The target is a ChrR-like cupin domain-containing protein from Halobacteria.

Target sequence: MYKSSRDKGSSVPTIDRELFDPFGEDSGLNWEEERPGVYERVVYEDEDGQCTRFVRMEPGAEIPDRITHDFYEEVFIIEGGLIDTHLDEVFTRGMYCCRTPGMEHGPYVAPIGCLTIGHRYYD

Starting nanobody, numbered sequentially along the chain: QVQLVESGGGLVQAGGSLRLSCAASGFTSVSPLMAWFRRAPGKEREFVAAIRLARGKIYYTDSVKGRFTISRDHAKNTVSLQMNSLRPEDTAVYYCARQGLDDDSLDESWFYYWGQGTRVTVSA

This is the structural model for those sequences.
């Protein structure tokens, strides 16, 4: 049976927990600032790098560089939106993507803020 | 409170070894890249080594391959740099750094969190 890194002293206590409010005071989860105005809240993470997390960008926050990574990533915009300054496109609530390893994306600005849920995994 | 604290720097003769350690605290995720950078006197800071904790992916700059080994202790949330066969040109302040958002770039602009640095001096 596989055990996640969270079972080995991880600070993210979500394994086998029934439906709960991940933003509530009782969640056991915290926002971590990843850069100015950009926060991550991890709800699941294992030893192999599979991860589910929320990302919150405050109004006016930026991710000013092109992004790539070595994992698959699915993202769903829960609230607000992003301006992709490379594509000159606006992405808003309800939009979705599935990125394969190496897909370049961003830069982004979130003029009104943005909240996403994302899933990172490897094949 | 998010913090990276380096230790293990010092003075060593050429050909010698040192082990640097970086303790990370206050982080909720262990997945982002953690790295060592160094700044030699009069030079810009440069990448040395990095480890992506998920799946164990490891990167080195060419000048340290075969001499330096980066590793991580999951239980203690520490990243170490074992430096063997040290040369005078390895003299620098060594910094531990951690990415905020995940990325494959080794450019220092992708590392949001930095320690204070630990000095390594390698005498001829």
């Amino acid at each position: 049976m596989y055990k996640s890194s969270r079972d080995k002293g991880s600070s993210v206590p979500t394994i086998d927990r029934e439906l709960f409010d991940p933003f509530g005071e009782d969640s056991g989860l915290n926002w971590e600032e990843e850069r100015p105005g950009v926060y991550e809240r991890v709800v699941y993470e294992d030893e192999d790098g599979q991860c589910t997390r929320f990302v919150r960008m405050e109004p006016g926050a930026e991710i000013p560089d092109r992004i790539t990574h070595d994992f698959y990533e699915e993202v769903f915009i829960i609230e607000g939106g992003l301006i992709d300054t490379h594509l000159d496109e606006v992405f808003t609530r309800g939009m979705y993507c599935c990125r394969t390893p190496g897909m370049e994306h961003g830069p982004y600005v979130a003029p009104i803020g943005c909240l996403t849920i994302g899933h990172r995994y490897y094949d | 409170q998010v913090q990276l604290v380096e230790s293990g720097g010092g003075l060593v003769q050429a050909g010698g070894s040192l082990r640097l350690s970086c303790a990370a605290s206050g982080f909720t995720s262990v997945s982002p890249l953690m790295a060592w950078f160094r700044r030699a006197p009069g030079k810009e800071r440069e990448f040395v080594a990095a480890i992506r904790l998920a799946r164990g992916k490891i990167y080195y700059t060419d000048s340290v391959k075969g001499r330096f080994t980066i590793s991580r202790d999951h239980a203690k949330n520490t990243v170490s740099l074992q430096m063997n066969s040290l040369r005078p040109e390895d003299t620098a302040v060594y910094y531990c750094a951690r990415q905020g958002l995940d990325d494959d770039s080794l450019d220092e602009s992708w590392f949001y969190y930095w320690g204070q640095g630990t000095r390594v001096t390698v005498s001829a």

All structures and binding outcomes here are computed predictions, not measurements.

## Candidate 1: Y113→F

The binder's Y113, in CDR3, hydrogen-bonds to the backbone of target E33. The binder with Y113→F is predicted to roughly match the parent sequence. Phenylalanine lacks the hydroxyl for that bond, and binder R98 loses its salt bridge to target E32, but new ring packing on target E34 may compensate. The edit is not kept.

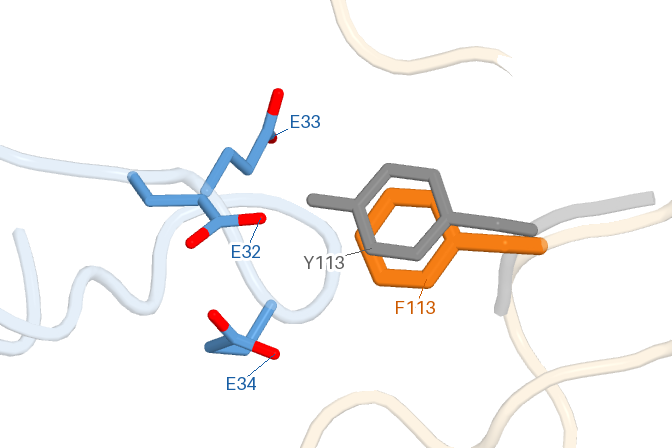
Binder Y113→F near target E32, E33 and E34, with the old side chain gray, the new one orange and target residues blue. Dashes in these pictures mark polar contacts in a single prediction; the discussion ignores those that don't recur across predictions.

## Candidate 2: V30→I + R55→T + L101→E + Y112→F

Binder V30 contacts target E45, and R55 rests on target D48 and Y122. L101 and Y112 share the target's E34 and R35. This variant loses predicted affinity, and its placement is uncertain. A glutamate beside target E34 is a plausible culprit, though it is not tested alone.

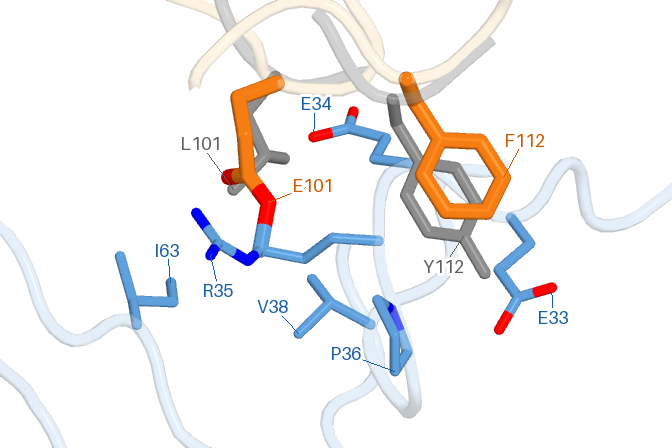
Binder L101→E + Y112→F beside target E33 through P36, V38 and I63.

## Candidate 3: L101→K

Binder L101, in CDR3, sits among target E34, R35, V38 and I63. With L101→K, predicted affinity falls. No reliable complex emerges, but the site probably prefers a nonpolar side chain despite its charged neighbors, since partly burying lysine's charge is costly.

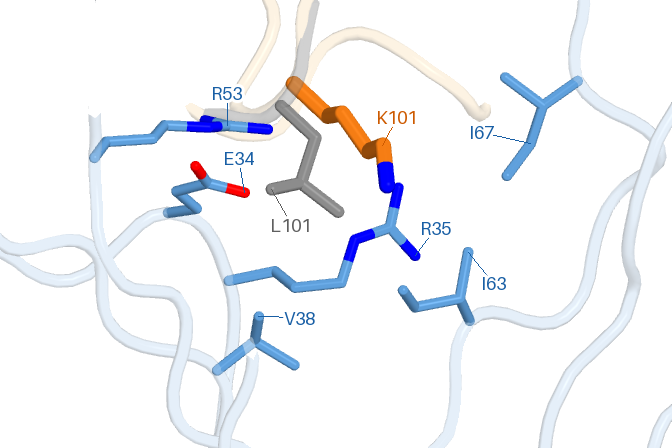
Binder L101→K among target E34, R35, V38, R53, I63 and I67.

## Candidate 4: F27→K + V30→Y + D104→Y + Y112→Q

In CDR1, F27 touches target E32 and V30 target E45. In CDR3, D104 lies along target T68 to D70, and Y112 along target E33 to P36. The computed result is a loss relative to the parent sequence. Removing two contacting rings may contribute, but the geometry is too uncertain to assign blame.

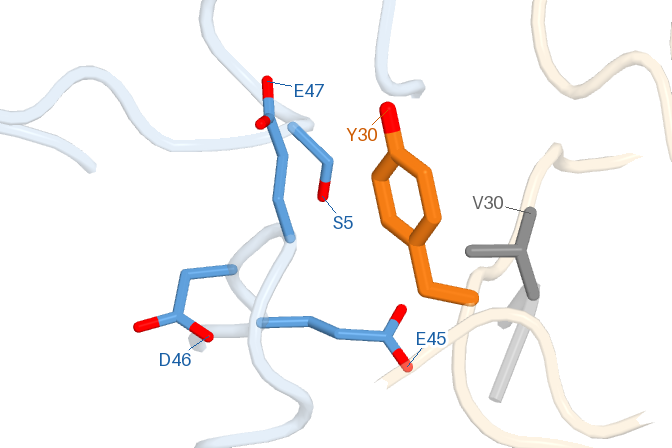
Binder V30→Y, laid onto the parent's pose, near target E45, D46 and E47.

## Candidate 5: V30→I

Binder V30 packs against target E45 and hydrogen-bonds to it through the main chain. With V30→I, the modelled hold on the target is essentially unchanged. Isoleucine keeps both contacts, so its extra carbon seems tolerated without adding anything. The parent sequence retains valine.

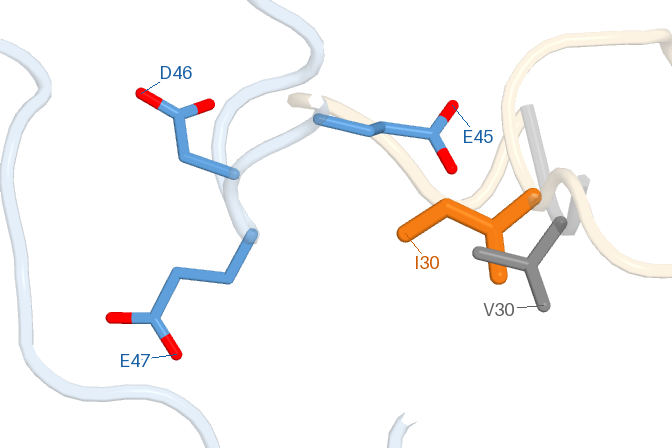
Binder V30→I next to target E45, D46 and E47.

## Candidate 6: S31→H + G100→Y + D103→W + Y112→F

Binder S31 hydrogen-bonds to target E45 and R120, and D103 to the backbone of target T68. G100 grazes target E34, which binder Y112 also covers. The edited binder is predicted to underperform the parent sequence. Three side chains grow considerably, so crowding is possible, although there is no dependable model to confirm it.

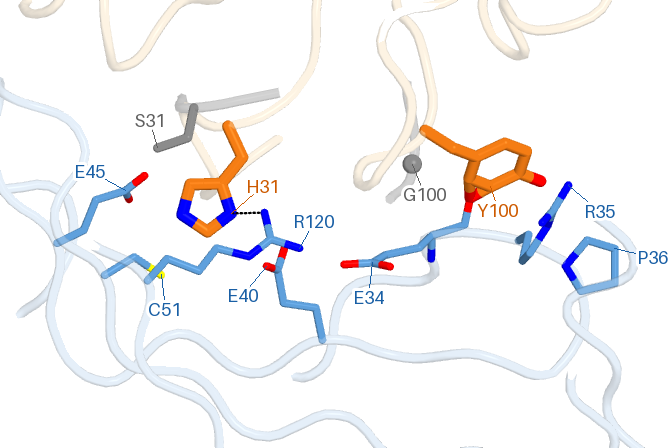
Binder S31→H + G100→Y with target E34, R35, E40, E45 and R120.

## Candidate 7: R98→M

Binder R98, at the base of CDR3, forms salt bridges with target E32 and E34. The R98→M variant is expected to lose affinity. Its contacts cannot be assigned confidently, but neutral methionine cannot pair with either glutamate, suggesting that the charge matters.

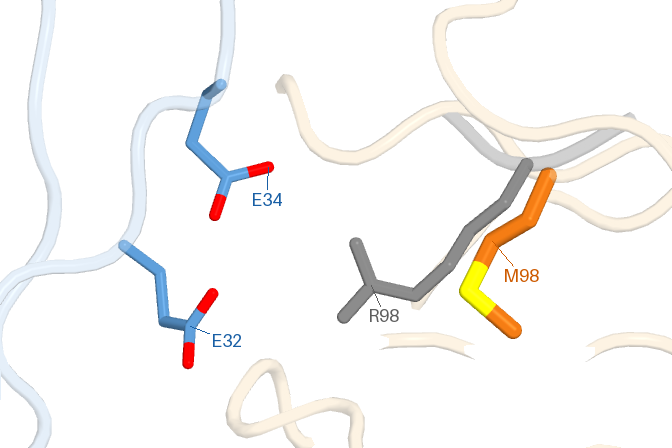
Binder R98→M near target E32 and E34.

## Candidate 8: L33→P

Binder L33, in CDR1, makes no persistent contact with the target. With L33→P, computed affinity stays about where it was. Proline makes none either, and the loop apparently accommodates its restricted backbone. The edit is not carried forward.

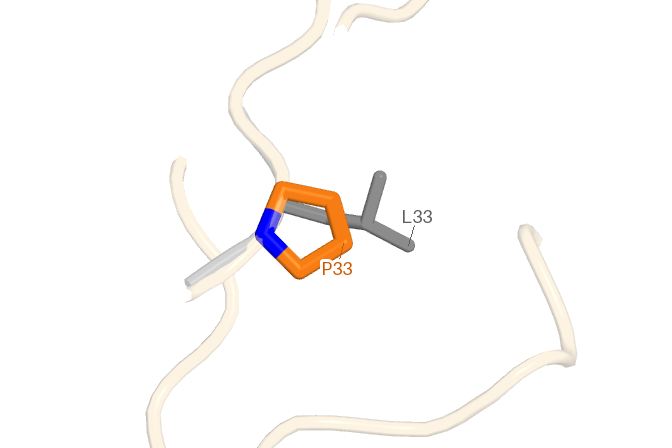
Binder L33→P, with no target residue close enough to draw.

## Candidate 9: D104→L

Binder D104 pairs backbone to backbone with target T68, touches H69 and D70, and hydrogen-bonds to D70's backbone, bringing two carboxylates close together. For D104→L, the predicted result is a gain over the parent sequence. Leucine keeps the main-chain pairing and packs along target T68, H69 and D70. Binder D102 adds a backbone hydrogen bond to target H69, while R98 loses its bridge to target E34. Relief of charge repulsion probably outweighs the lost bonds. This becomes the parent sequence.

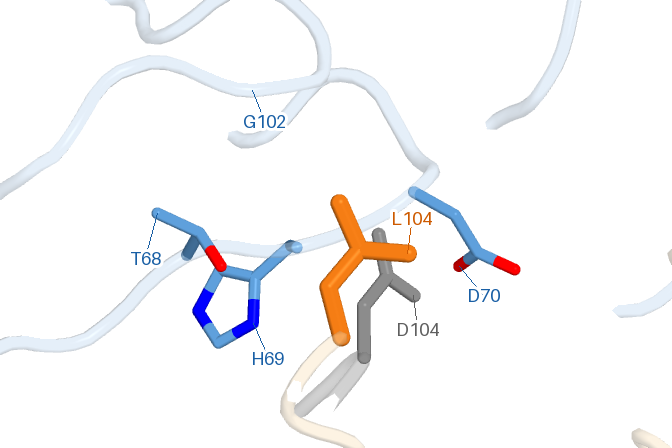
Binder D104→L against target T68, H69 and D70.

## Candidate 10: Y113→F

In the new parent sequence, Y113 both leans on target E33 and hydrogen-bonds to its backbone. With Y113→F, the predicted hold loosens. The ring moves to target E34, and binder Y112 stops packing on target E33 and E34. Binder R98 regains its E34 bridge and R55 bonds to the backbone of target D48, apparently not enough to compensate. Since this edit is neutral in candidate 1, the hydroxyl's value seems to depend on the rest of the loop.

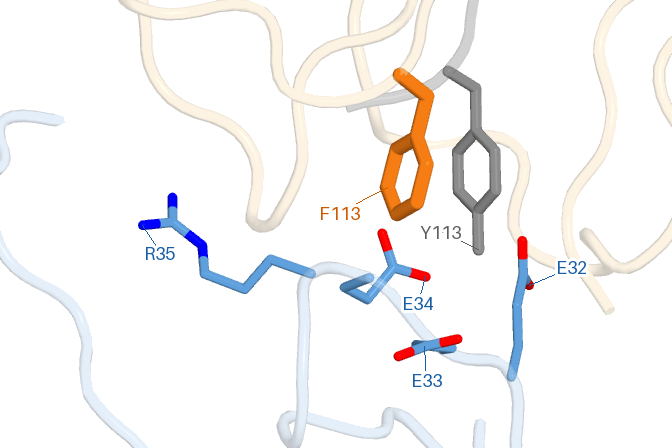
Binder Y113→F alongside target E32 through R35.

## Candidate 11: L101→I

Binder L101 now packs only on target E34 and R35. The binder with L101→I is predicted to outbind the parent sequence by a wide margin. Isoleucine keeps both contacts and reaches target I63, so branching nearer the backbone probably fits this site better. Elsewhere, binder Y59 and Y112 gain hydrogen bonds to target D70 and E33 respectively, while D102 loses its bridge to target R120 and nears target D70. The edit is kept.

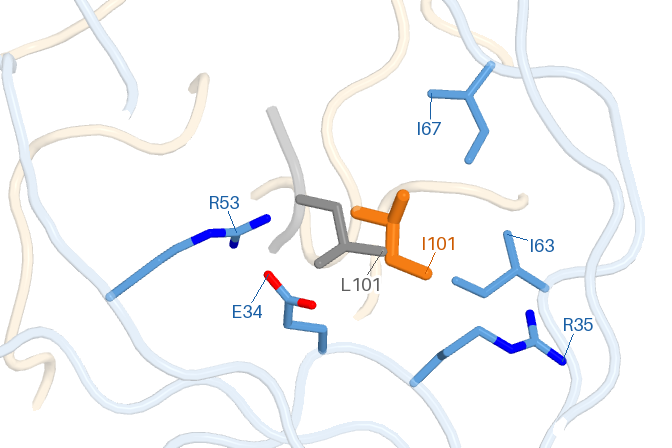
Binder L101→I among target E34, R35, R53, I63 and I67.

## Candidate 12: S31→V + R55→H + D103→P + Y112→R

Binder S31 bonds to target E45 and R120, R55 contacts target D48 and Y122, D103 meets target I67 and T68, and Y112 spans target E33 to P36. This variant loses a great deal of predicted affinity, and no trustworthy pose results. Proline may distort CDR3, and arginine may be repelled by target R35, but the effects cannot be separated.

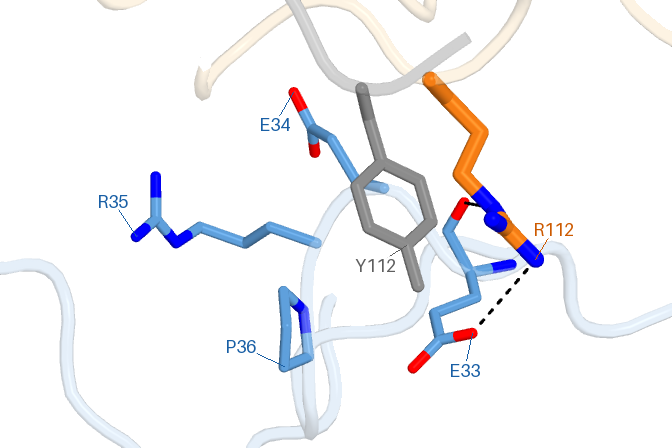
Binder Y112→R beside target E33 through P36.

## Candidate 13: S31→N + P32→K + D103→T + L104→N

Binder S31 bonds to target E45 and R120, while P32 has no steady partner. D103 and L104 follow the target loop from I67 to D70. With these edits, predicted affinity rises.

Binder K32 bridges to target E34 and E40, despite lying near target R53, whereas N31 only brushes the target. T103 and N104 preserve the bonds to target T68's backbone, and N104 adds hydrogen bonds to target T68 and D70. Binder R52 loses its contacts with target D70 and F71. The new salt bridges and a neutral hydrogen-bonding partner for D70 plausibly help, though no edit can be credited alone. All four enter the parent sequence.

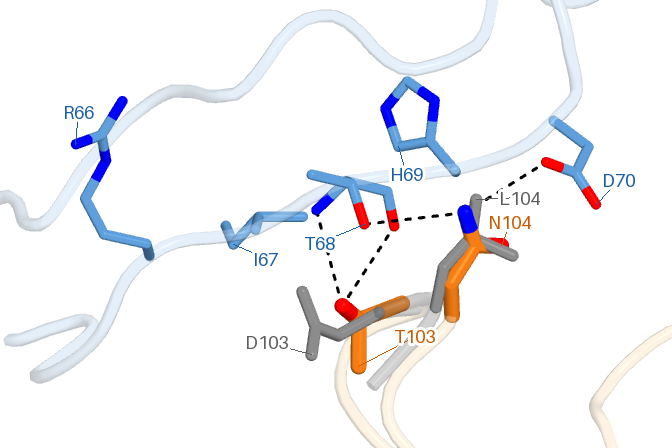
Binder D103→T + L104→N along target R66 through D70.

## Candidate 14: G100→Y

Binder G100 makes only glancing contact with target E34. For G100→Y, the computed result is a large loss relative to the parent sequence. Tyrosine settles on target E34 and R35, and binder I101 loses both contacts. The ring appears to displace a better-fitting neighbor, a cost that new packing of binder W110 on target R66 and I67 does not repay.

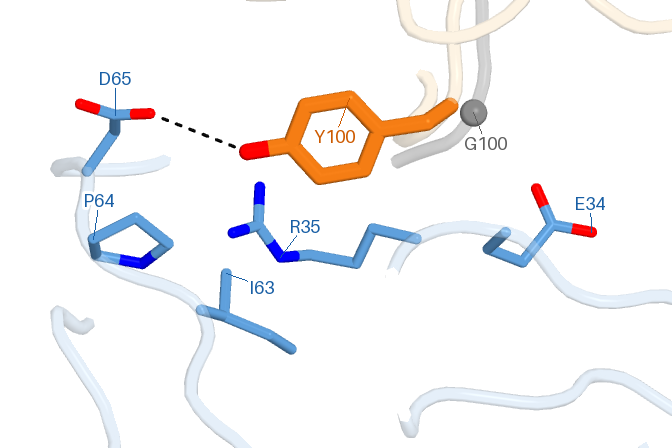
Binder G100→Y near target E34, R35, I63 and D65.

## Candidate 15: W110→H

Binder W110, in CDR3, lies against target I63 and D65. With W110→H, the modelled hold loosens. Histidine touches only target D65, and binder N104 loses its hydrogen bond to target D70. The smaller, more polar ring probably cannot cover the nonpolar surface at target I63.

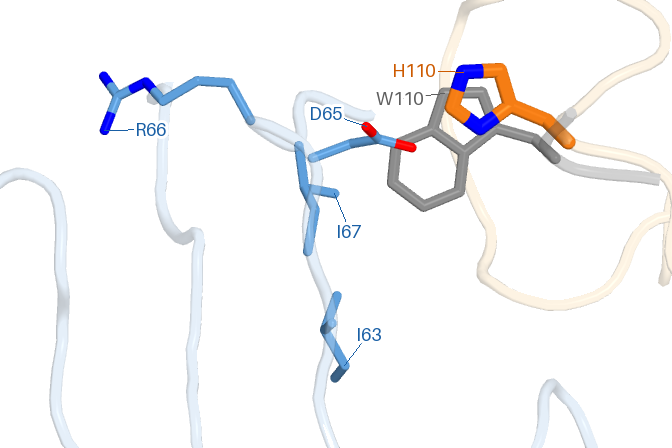
Binder W110→H by target I63, D65, R66 and I67.

## Candidate 16: R55→Y + I101→S + D102→W + W110→K

Binder R55 touches target Y122, and I101 nestles among target E34, R35, I63 and I67. D102 packs on target F71 and again bridges to R120, while W110 covers target I63 and D65. The edited binder is predicted to fall far short of the parent sequence.

The pose shifts. Binder Y55 meets target E47, S101 hydrogen-bonds to target E34 and R35, W102 rests on target D70 and F71, and K110 pairs with target D65. Binder K32 and K57 lose their bridges to target E34 and D70 respectively. The new polar contacts seem a poor exchange for nonpolar packing, though no edit is isolated.

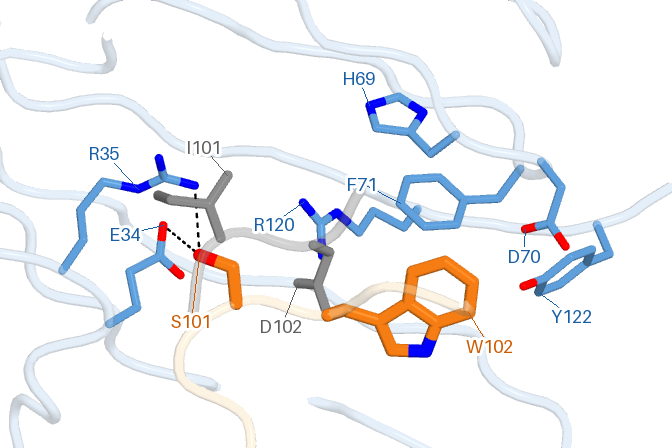
Binder I101→S + D102→W with target E34, R35, D70, F71 and R120.

## What the predictions favor

Candidate 13 is the best design, predicted to bind far better than the start. Its net edits are S31→N + P32→K + L101→I + D103→T + D104→N.

Final sequence: QVQLVESGGGLVQAGGSLRLSCAASGFTSVNKLMAWFRRAPGKEREFVAAIRLARGKIYYTDSVKGRFTISRDHAKNTVSLQMNSLRPEDTAVYYCARQGIDTNSLDESWFYYWGQGTRVTVSA

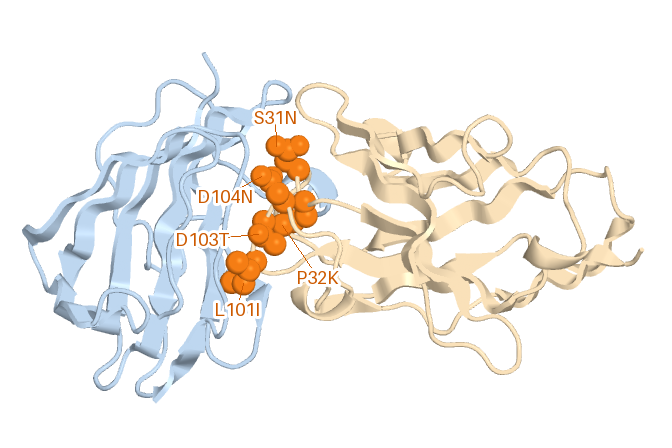
The final complex, with the target pale blue, the binder pale orange and side chains that differ from the start as orange spheres.

CDR3 carries most of the modelled interface. The predictions favor a branched nonpolar residue at binder position 101, isoleucine above leucine, with glycine at 100 leaving it room and tryptophan at 110 covering target I63. Binder Y112 and Y113 line target E33 to P36, and Y113's hydroxyl is worth keeping. At binder 104, they favor an uncharged side chain beside target D70, with the backbone still paired to T68.

The target's glutamates appear to reward positive partners: binder R98 for E32, and probably K32 for E34 and E40. Binder residues 27 to 30 add contacts with target E32 and E45, and position 30 accepts valine or isoleucine. On the binder, the predictions argue against charge at 101, a bulky ring at 100, an acid at 104, a smaller ring at 110 and removing the charge at 98.